The starting design was a 72-residue minibinder that rested its second and third helices against kinase-associated protein B from Bacillaceae.

Target sequence: MTIGDLVTAHYKSGKYTGTITGIRPGGYTVKVTSVLRHPAQGDLHHPNQAEDVFFHERKALAHLEQANIAESAVHPFEGEPEAYNDSLFAAVRKLENRLKEKDDAFSRRSLQALEEVKKEYAIMYKISFE

Starting binder: GESAEFESERLIAVLLDFADFVLREPRFSPGQKEFAREMRERLLRYRGIEDYSLRYFLAERFLRKVRRYYFA

Predicted starting complex, target first:
């Protein structure tokens, strides 16, 4: 894989499409083009735990944000990514629907966190979740 | 305006100092340090936002999170 290649990348429980903008030992710098999966809410170090953890709000990587990602988490992507705002909306709805299907403390806290995150996205990207 | 520019930069600077404090201190949990790292990265990007009202809004959201997560 070389600079300019379109890839998928996993980053801190989120999944994205992006382009490679740099090559580094053991990884790539990836510039985000779309969101395939919104990151989980809560404590990155204690996934799926609602209690006895530092539970916090987590936003997806922003449009054109660059992140350093291990090569094992980067794969070639064939196709055309959605526009970032459409992809973000879809990723948020997908996560929201999954959380609403569950009836546990983690899902309830995650929905509360996601509601706050949606307020920020609405202002940042001028999108409506209502 | 000038007030929004000053207020947002002052708030960002305070939050960056707090993030650095969290990252220096061994008593904070890995999750608390990860949030401080994320906050620092985003606040540094917010300094490039020329819409000072939007910049203030985003920084103030972090202030609320800091109050809730570290001082509640």
């Amino acid at each position: 894989m070389t600079i300019g290649d379109l890839v998928t990348a996993h980053y801190k429980s989120g999944k994205y499409t992006g382009t490679i903008t740099g090559i580094r030992p053991g990884g790539y710098t990836v510039k985000v083009t779309s969101v395939l999966r919104h990151p989980a809410q809560g404590d990155l170090h204690h996934p799926n735990q609602a209690e006895d953890v530092f539970f916090h709000e987590r936003k997806a990587l922003a449009h054109l944000e660059q992140a350093n990602i291990a090569e094992s988490a980067v794969h070639p992507f064939e196709g055309e990514p959605e526009a970032y705002n459409d992809s973000l909306f879809a990723a948020v709805r997908k996560l929201e629907n999954r959380l609403k299907e569950k009836d546990d403390a983690f899902s309830r806290r995650s929905l509360q966190a996601l509601e706050e995150v949606k307020k920020e996205y609405a202002i940042m990207y001028k999108i409506s979740f209502e | 305006g000038e007030s929004a520019e000053f207020e947002s930069e002052r708030l960002i600077a305070v939050l960056l100092d707090f993030a650095d404090f969290v990252l220096r201190e061994p008593r904070f949990s890995p999750g608390q340090k990860e949030f401080a790292r994320e906050m620092r990265e985003r606040l540094l990007r917010y300094r490039g936002i020329e819409d000072y009202s939007l910049r203030y809004f985003l920084a103030e959201r972090f202030l609320r999170k800091v109050r809730r997560y570290y001082f509640a």

Binder helix 2 laid F35 against target F54 and H56 and paired R42 with target E65. Helix 3 set F57 and L58 on target I123 and M124, while its basic residues faced target E57, E116 and E120. Every structure and outcome described here was computed, and none was measured.

The first mutant changed R to N at binder position 68, where the helix 3 arginine formed a salt bridge with target E57. Its predicted engagement with the target faded sharply. No reliable pose emerged, perhaps because short, neutral asparagine could not replace the charge pair.

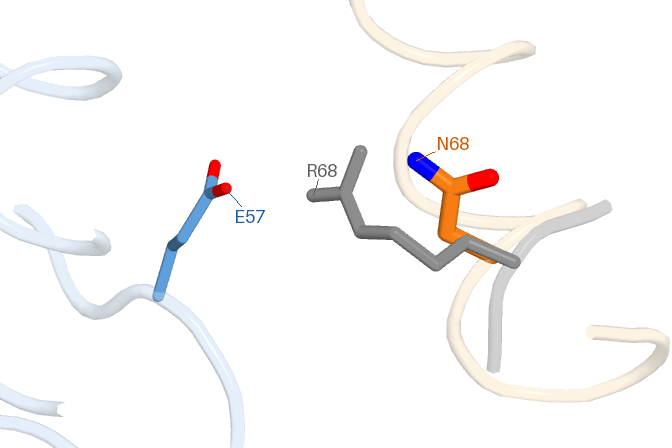
R to N at position 68 is overlaid on the parent pose near target E57, with the old side chain gray, the new one orange and target residues blue. In every panel, a dashed line is a polar contact in that particular model; the text counts only contacts that most of the models share.

On helix 2, Q to F at position 32 replaced a glutamine lying against target F54. With this mutation, the complex was expected to form about as readily. Phenylalanine touched the same residue, apparently to no advantage, and Q32 stayed.

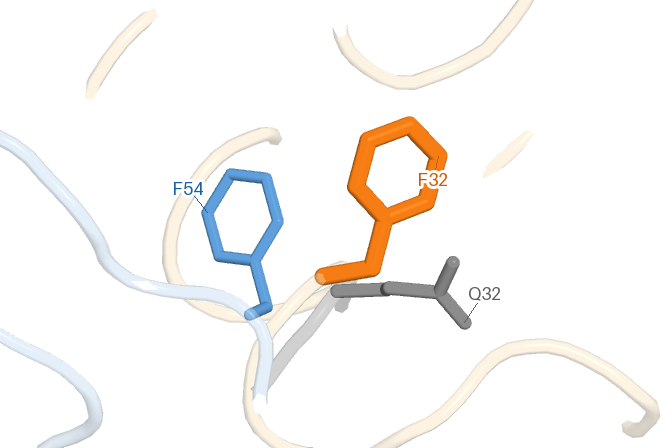
Q to F at position 32 is shown with target F54.

Y to E at position 69 removed a helix 3 tyrosine that leaned on target F54 and H56 and hydrogen-bonded to the E57 backbone. The binder ended up with about the same predicted affinity. Glutamate kept only the F54 contact, while binder L54 gained one with target M124, possibly compensating. The mutation was not kept.

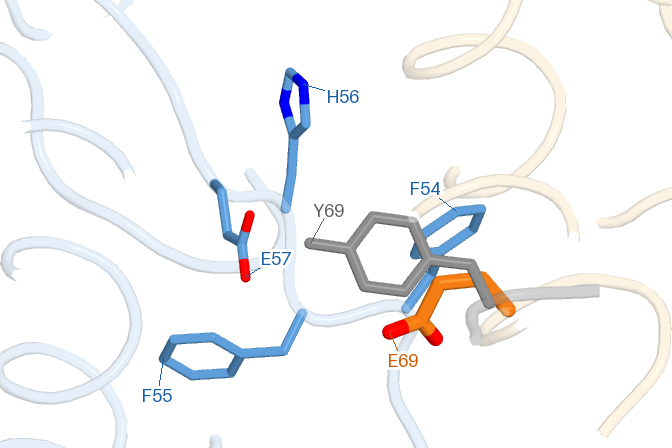
Y to E at position 69 is shown with target F54, F55, H56 and E57.

E to Q at position 38 neutralized a helix 2 residue that only grazed target H56 and R58. Modelled engagement fell steeply, and the mutant could not be placed with confidence. Such light contacts hardly explained this, although attraction to the positive target R58 may have mattered.

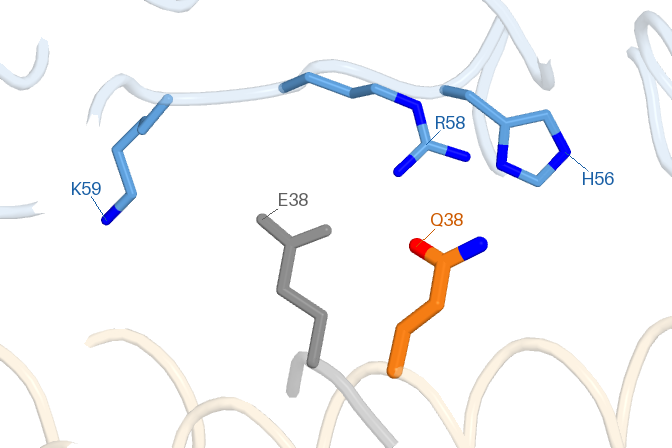
E to Q at position 38 is shown with target H56, R58 and K59.

R to H at position 61 replaced a helix 3 arginine that formed salt bridges with target E116 and E120 and hydrogen-bonded to the E116 backbone. The complex was predicted to form less readily. Its pose was uncertain, leaving no new contacts to interpret.

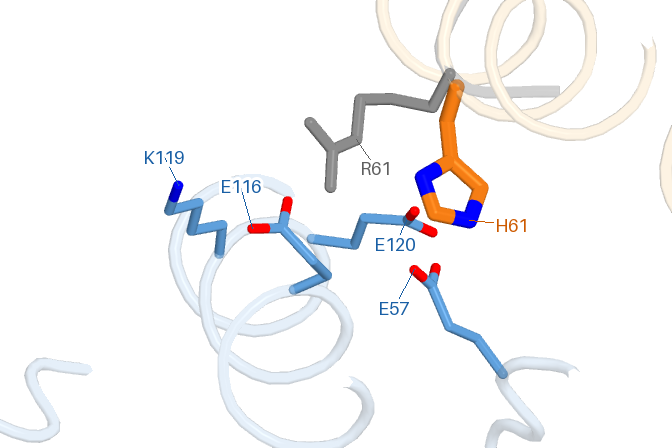
R to H at position 61 is overlaid on the parent pose near target E57, E116, K119 and E120.

Y to F at position 69 took the hydroxyl from the tyrosine that met target F54, H56 and the E57 backbone. Computed binding ended up far worse, with no dependable pose. Glutamate had lost the backbone hydrogen bond without penalty, so that bond alone could not account for the result.

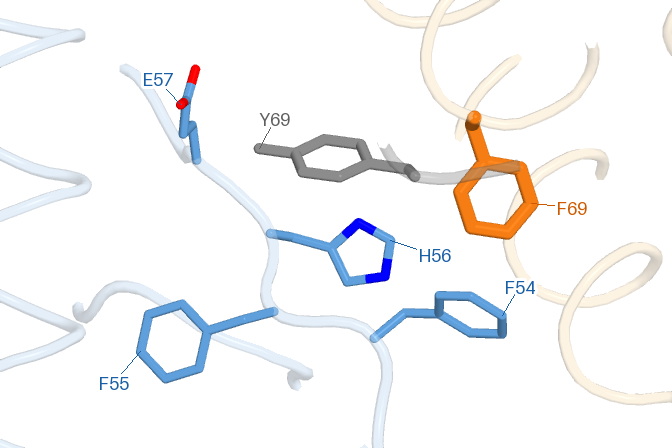
Y to F at position 69 is shown with target F54, F55, H56 and E57.

R to S at position 61 gave up the long side chain that reached target E116 and E120. Predicted engagement intensified greatly, and this mutant became the parent sequence. Serine hydrogen-bonded to target K59 and E120. Binder E34 and R45 gained hydrogen bonds to target H45 and Y11, respectively, and binder R42 met target L61. Salt bridges from binder E34 to target K12 and from binder K65 to target E120 disappeared. A small polar residue may have let the helices settle more favorably.

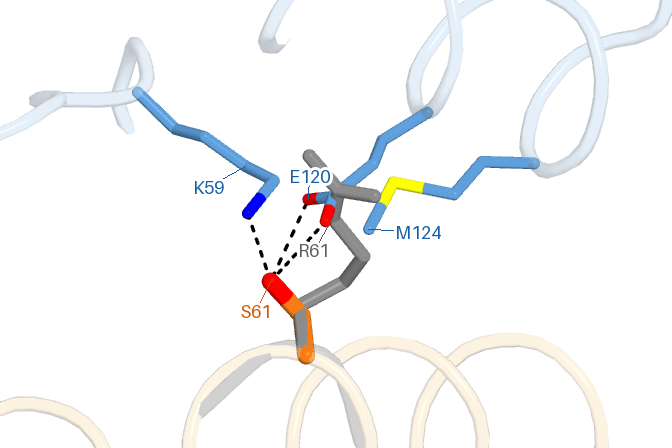
R to S at position 61 is shown with target K59, E120 and M124, the old binder overlaid on the new pose.

S to A at position 61 then deleted the hydroxyl that bonded to target K59 and E120. The complex was expected to form much less readily. Alanine scarcely reached either residue, suggesting that small size was not enough without hydrogen bonding.

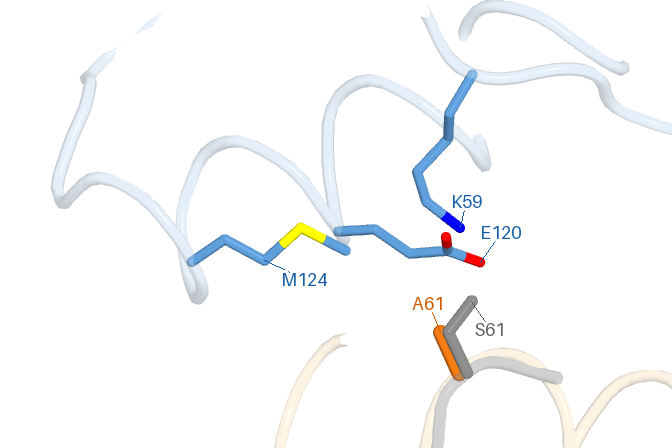
S to A at position 61 is shown with target K59, E120 and M124.

Next door, F to Y at position 62 added a hydroxyl to a ring with no consistent target contact. The binder ended up with better predicted binding, and Y62 joined S61 in the parent sequence. Tyrosine made no lasting contact in this mutant either, so the contacts left the gain unexplained.

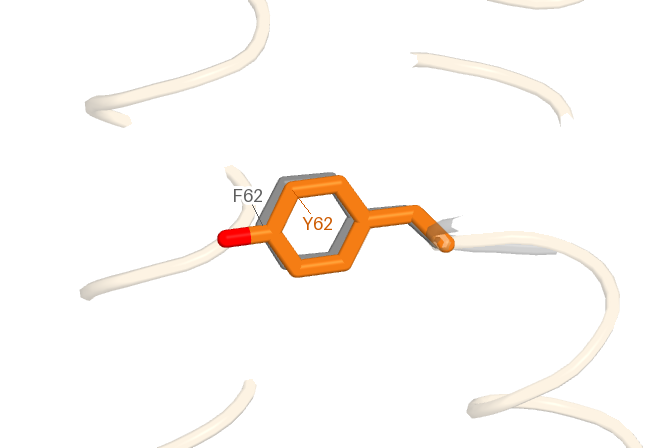
F to Y at position 62 is shown, with no target residue near enough to draw.

F to M at position 57 exchanged a helix 3 ring resting on target I123 and M124 for a flexible chain. Modelled engagement remained steady. Methionine touched only target M124, binder L54 lost that same partner, and binder E34 reached target H56. Either hydrophobic side chain seemed adequate, and F57 was retained.

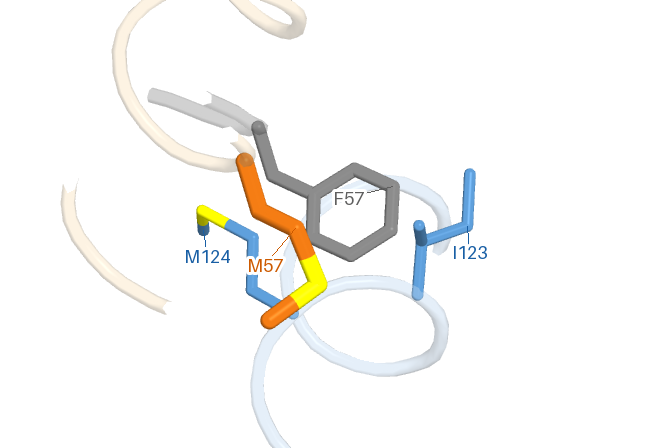
F to M at position 57 is shown with target I123 and M124.

G to S at position 31 added a side chain where helix 2 just brushed target F54. The complex was predicted to form less readily. This happened despite new hydrogen bonds from serine to target D43 and from binder Y69 to the target F55 backbone, so the contacts did not explain the decline.

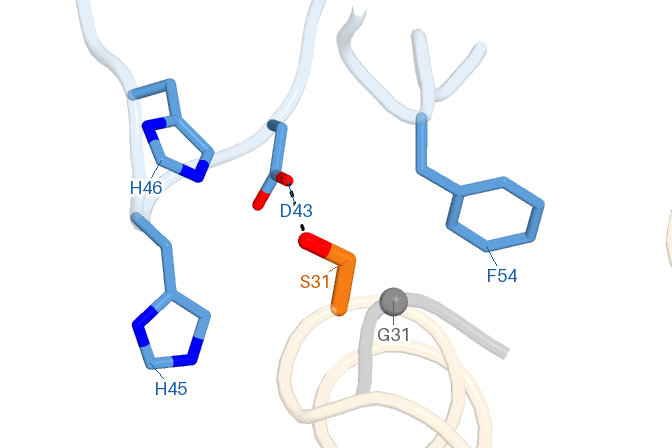
G to S at position 31 is shown with target D43, H45, H46 and F54.

R to F at position 42 replaced a helix 2 arginine that hydrogen-bonded to the backbone of target K59 and A60, lay against L61 and paired with E65. Predicted binding ended up far worse. Phenylalanine kept only the L61 contact. Binder I49 and L58 also lost target E65 and A62, respectively, though binder F57 gained target E120. The ring probably could not make up for arginine's polar network.

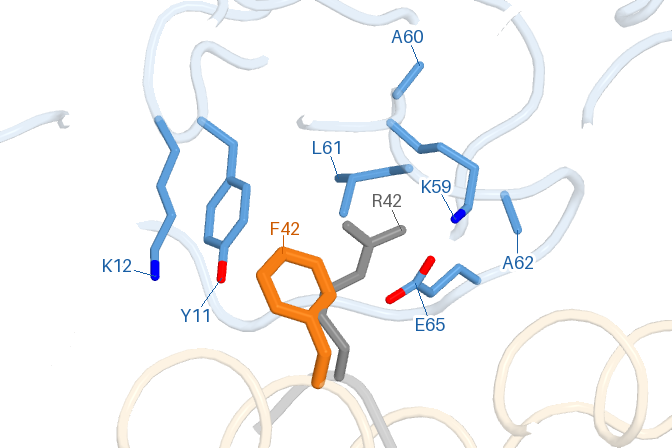
R to F at position 42 is shown with target residues including K59, A60, L61 and E65.

S to T at position 61 added a methyl group to the serine bonded to target K59 and E120. Computed engagement faded markedly. Threonine kept the K59 hydrogen bond but merely pressed against target E120 and M124. Binder L54 lost target M124, and binder E34 gained target H56. The site apparently needed a hydroxyl with very little bulk around it.

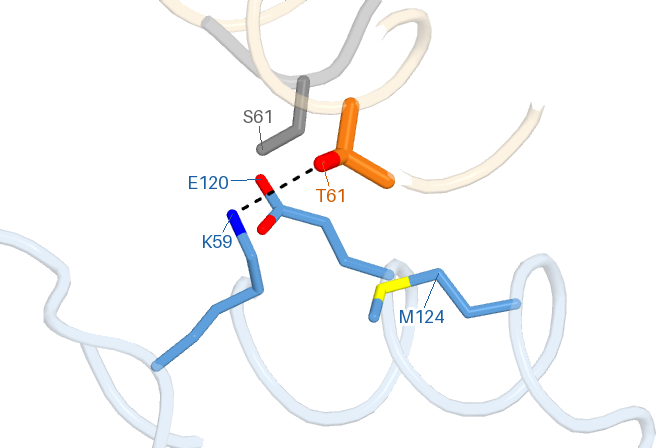
S to T at position 61 is shown with target K59, E120 and M124.

Y to H at position 69 put a smaller ring where tyrosine contacted target F54, H56 and the E57 backbone. The complex was expected to form less readily. Histidine held only F54, but so had the tolerated glutamate, and these contacts gave no simple rule for the position.

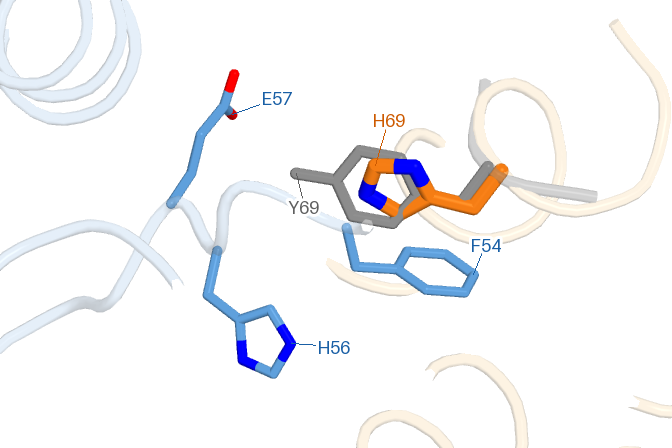
Y to H at position 69 is shown with target F54, H56 and E57.

R to F at position 45 replaced a helix 2 arginine that hydrogen-bonded to target Y11 and formed a salt bridge with E65. The binder ended up with stronger predicted binding, and F45 entered the parent sequence. The pose shifted, with the ring lying on target A62, L64 and E65. Binder P30 met target H45, and binder E34 engaged target K12 and L44. Binder R42 lost target L61 and the K59 backbone, and binder Y46 lost target E65. Covering the nonpolar alanine and leucine plausibly helped outweigh those losses.

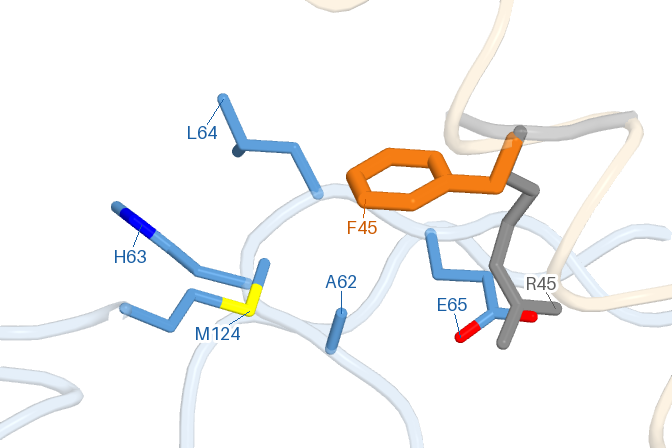
R to F at position 45 is shown with target A62, H63, L64, E65 and M124, the old binder overlaid on the new pose.

P to N at position 30 replaced the helix 2 proline resting on target H45. Predicted engagement held steady, and the proline stayed. Asparagine only skimmed the histidine, suggesting that this contact contributed little.

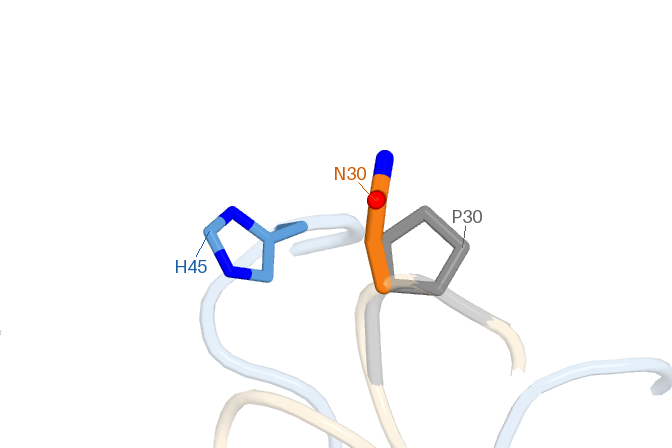
P to N at position 30 is shown with target H45.

P to Q at position 30 put a longer amide in place of the same proline beside target H45. The complex was expected to form as readily, and the parent sequence was unchanged. Glutamate preserved the contact, while binder E41 came near the similarly charged target E65. The position seemed tolerant.

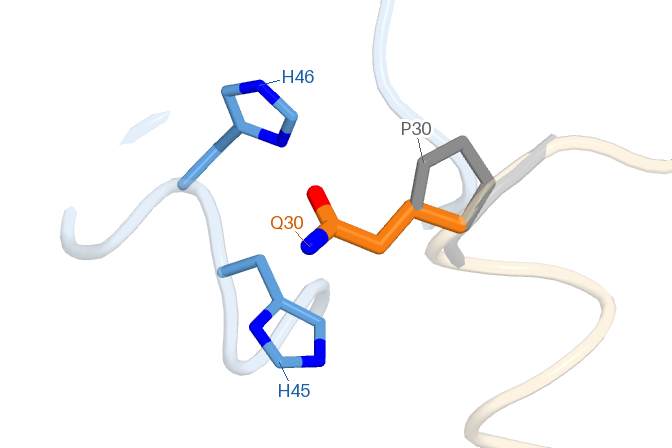
P to Q at position 30 is shown with target H45 and H46.

The best design thus carried R to S at position 61, F to Y at position 62 and R to F at position 45. It was predicted to bind far better than the starting design, with a confidently modelled interface.

Final binder: GESAEFESERLIAVLLDFADFVLREPRFSPGQKEFAREMRERLLFYRGIEDYSLRYFLAESYLRKVRRYYFA

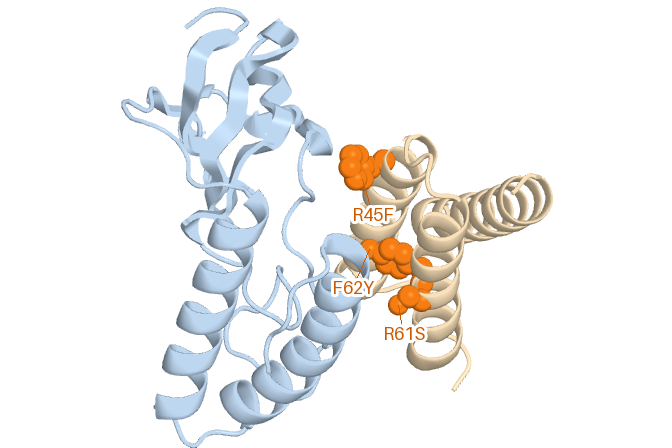
The final complex is shown with the target pale blue, the binder pale orange and the changed side chains as orange spheres.

On binder helix 2, the predictions favored arginine at 42 for target E65 and the A60 backbone, but phenylalanine at 45 for target A62 and L64. They also favored glutamate at 38, which paired with target R58 in the final model. On helix 3, they favored a small, hydrogen-bonding serine at 61 beside target E120, tyrosine at 62, which finally lay against target K59, and arginine at 68 for target E57. Hydrophobic residues at 57 and 58 covered target I123 and M124, while binder F35 and Y69 covered target F54 and H56. Binder positions 30, 32 and 57 tolerated the substitutions tried, and 69 tolerated glutamate. The predictions argued against neutral amides at 38 and 68, phenylalanine at 42, serine at 31, histidine, alanine or threonine at 61, and phenylalanine or histidine at 69.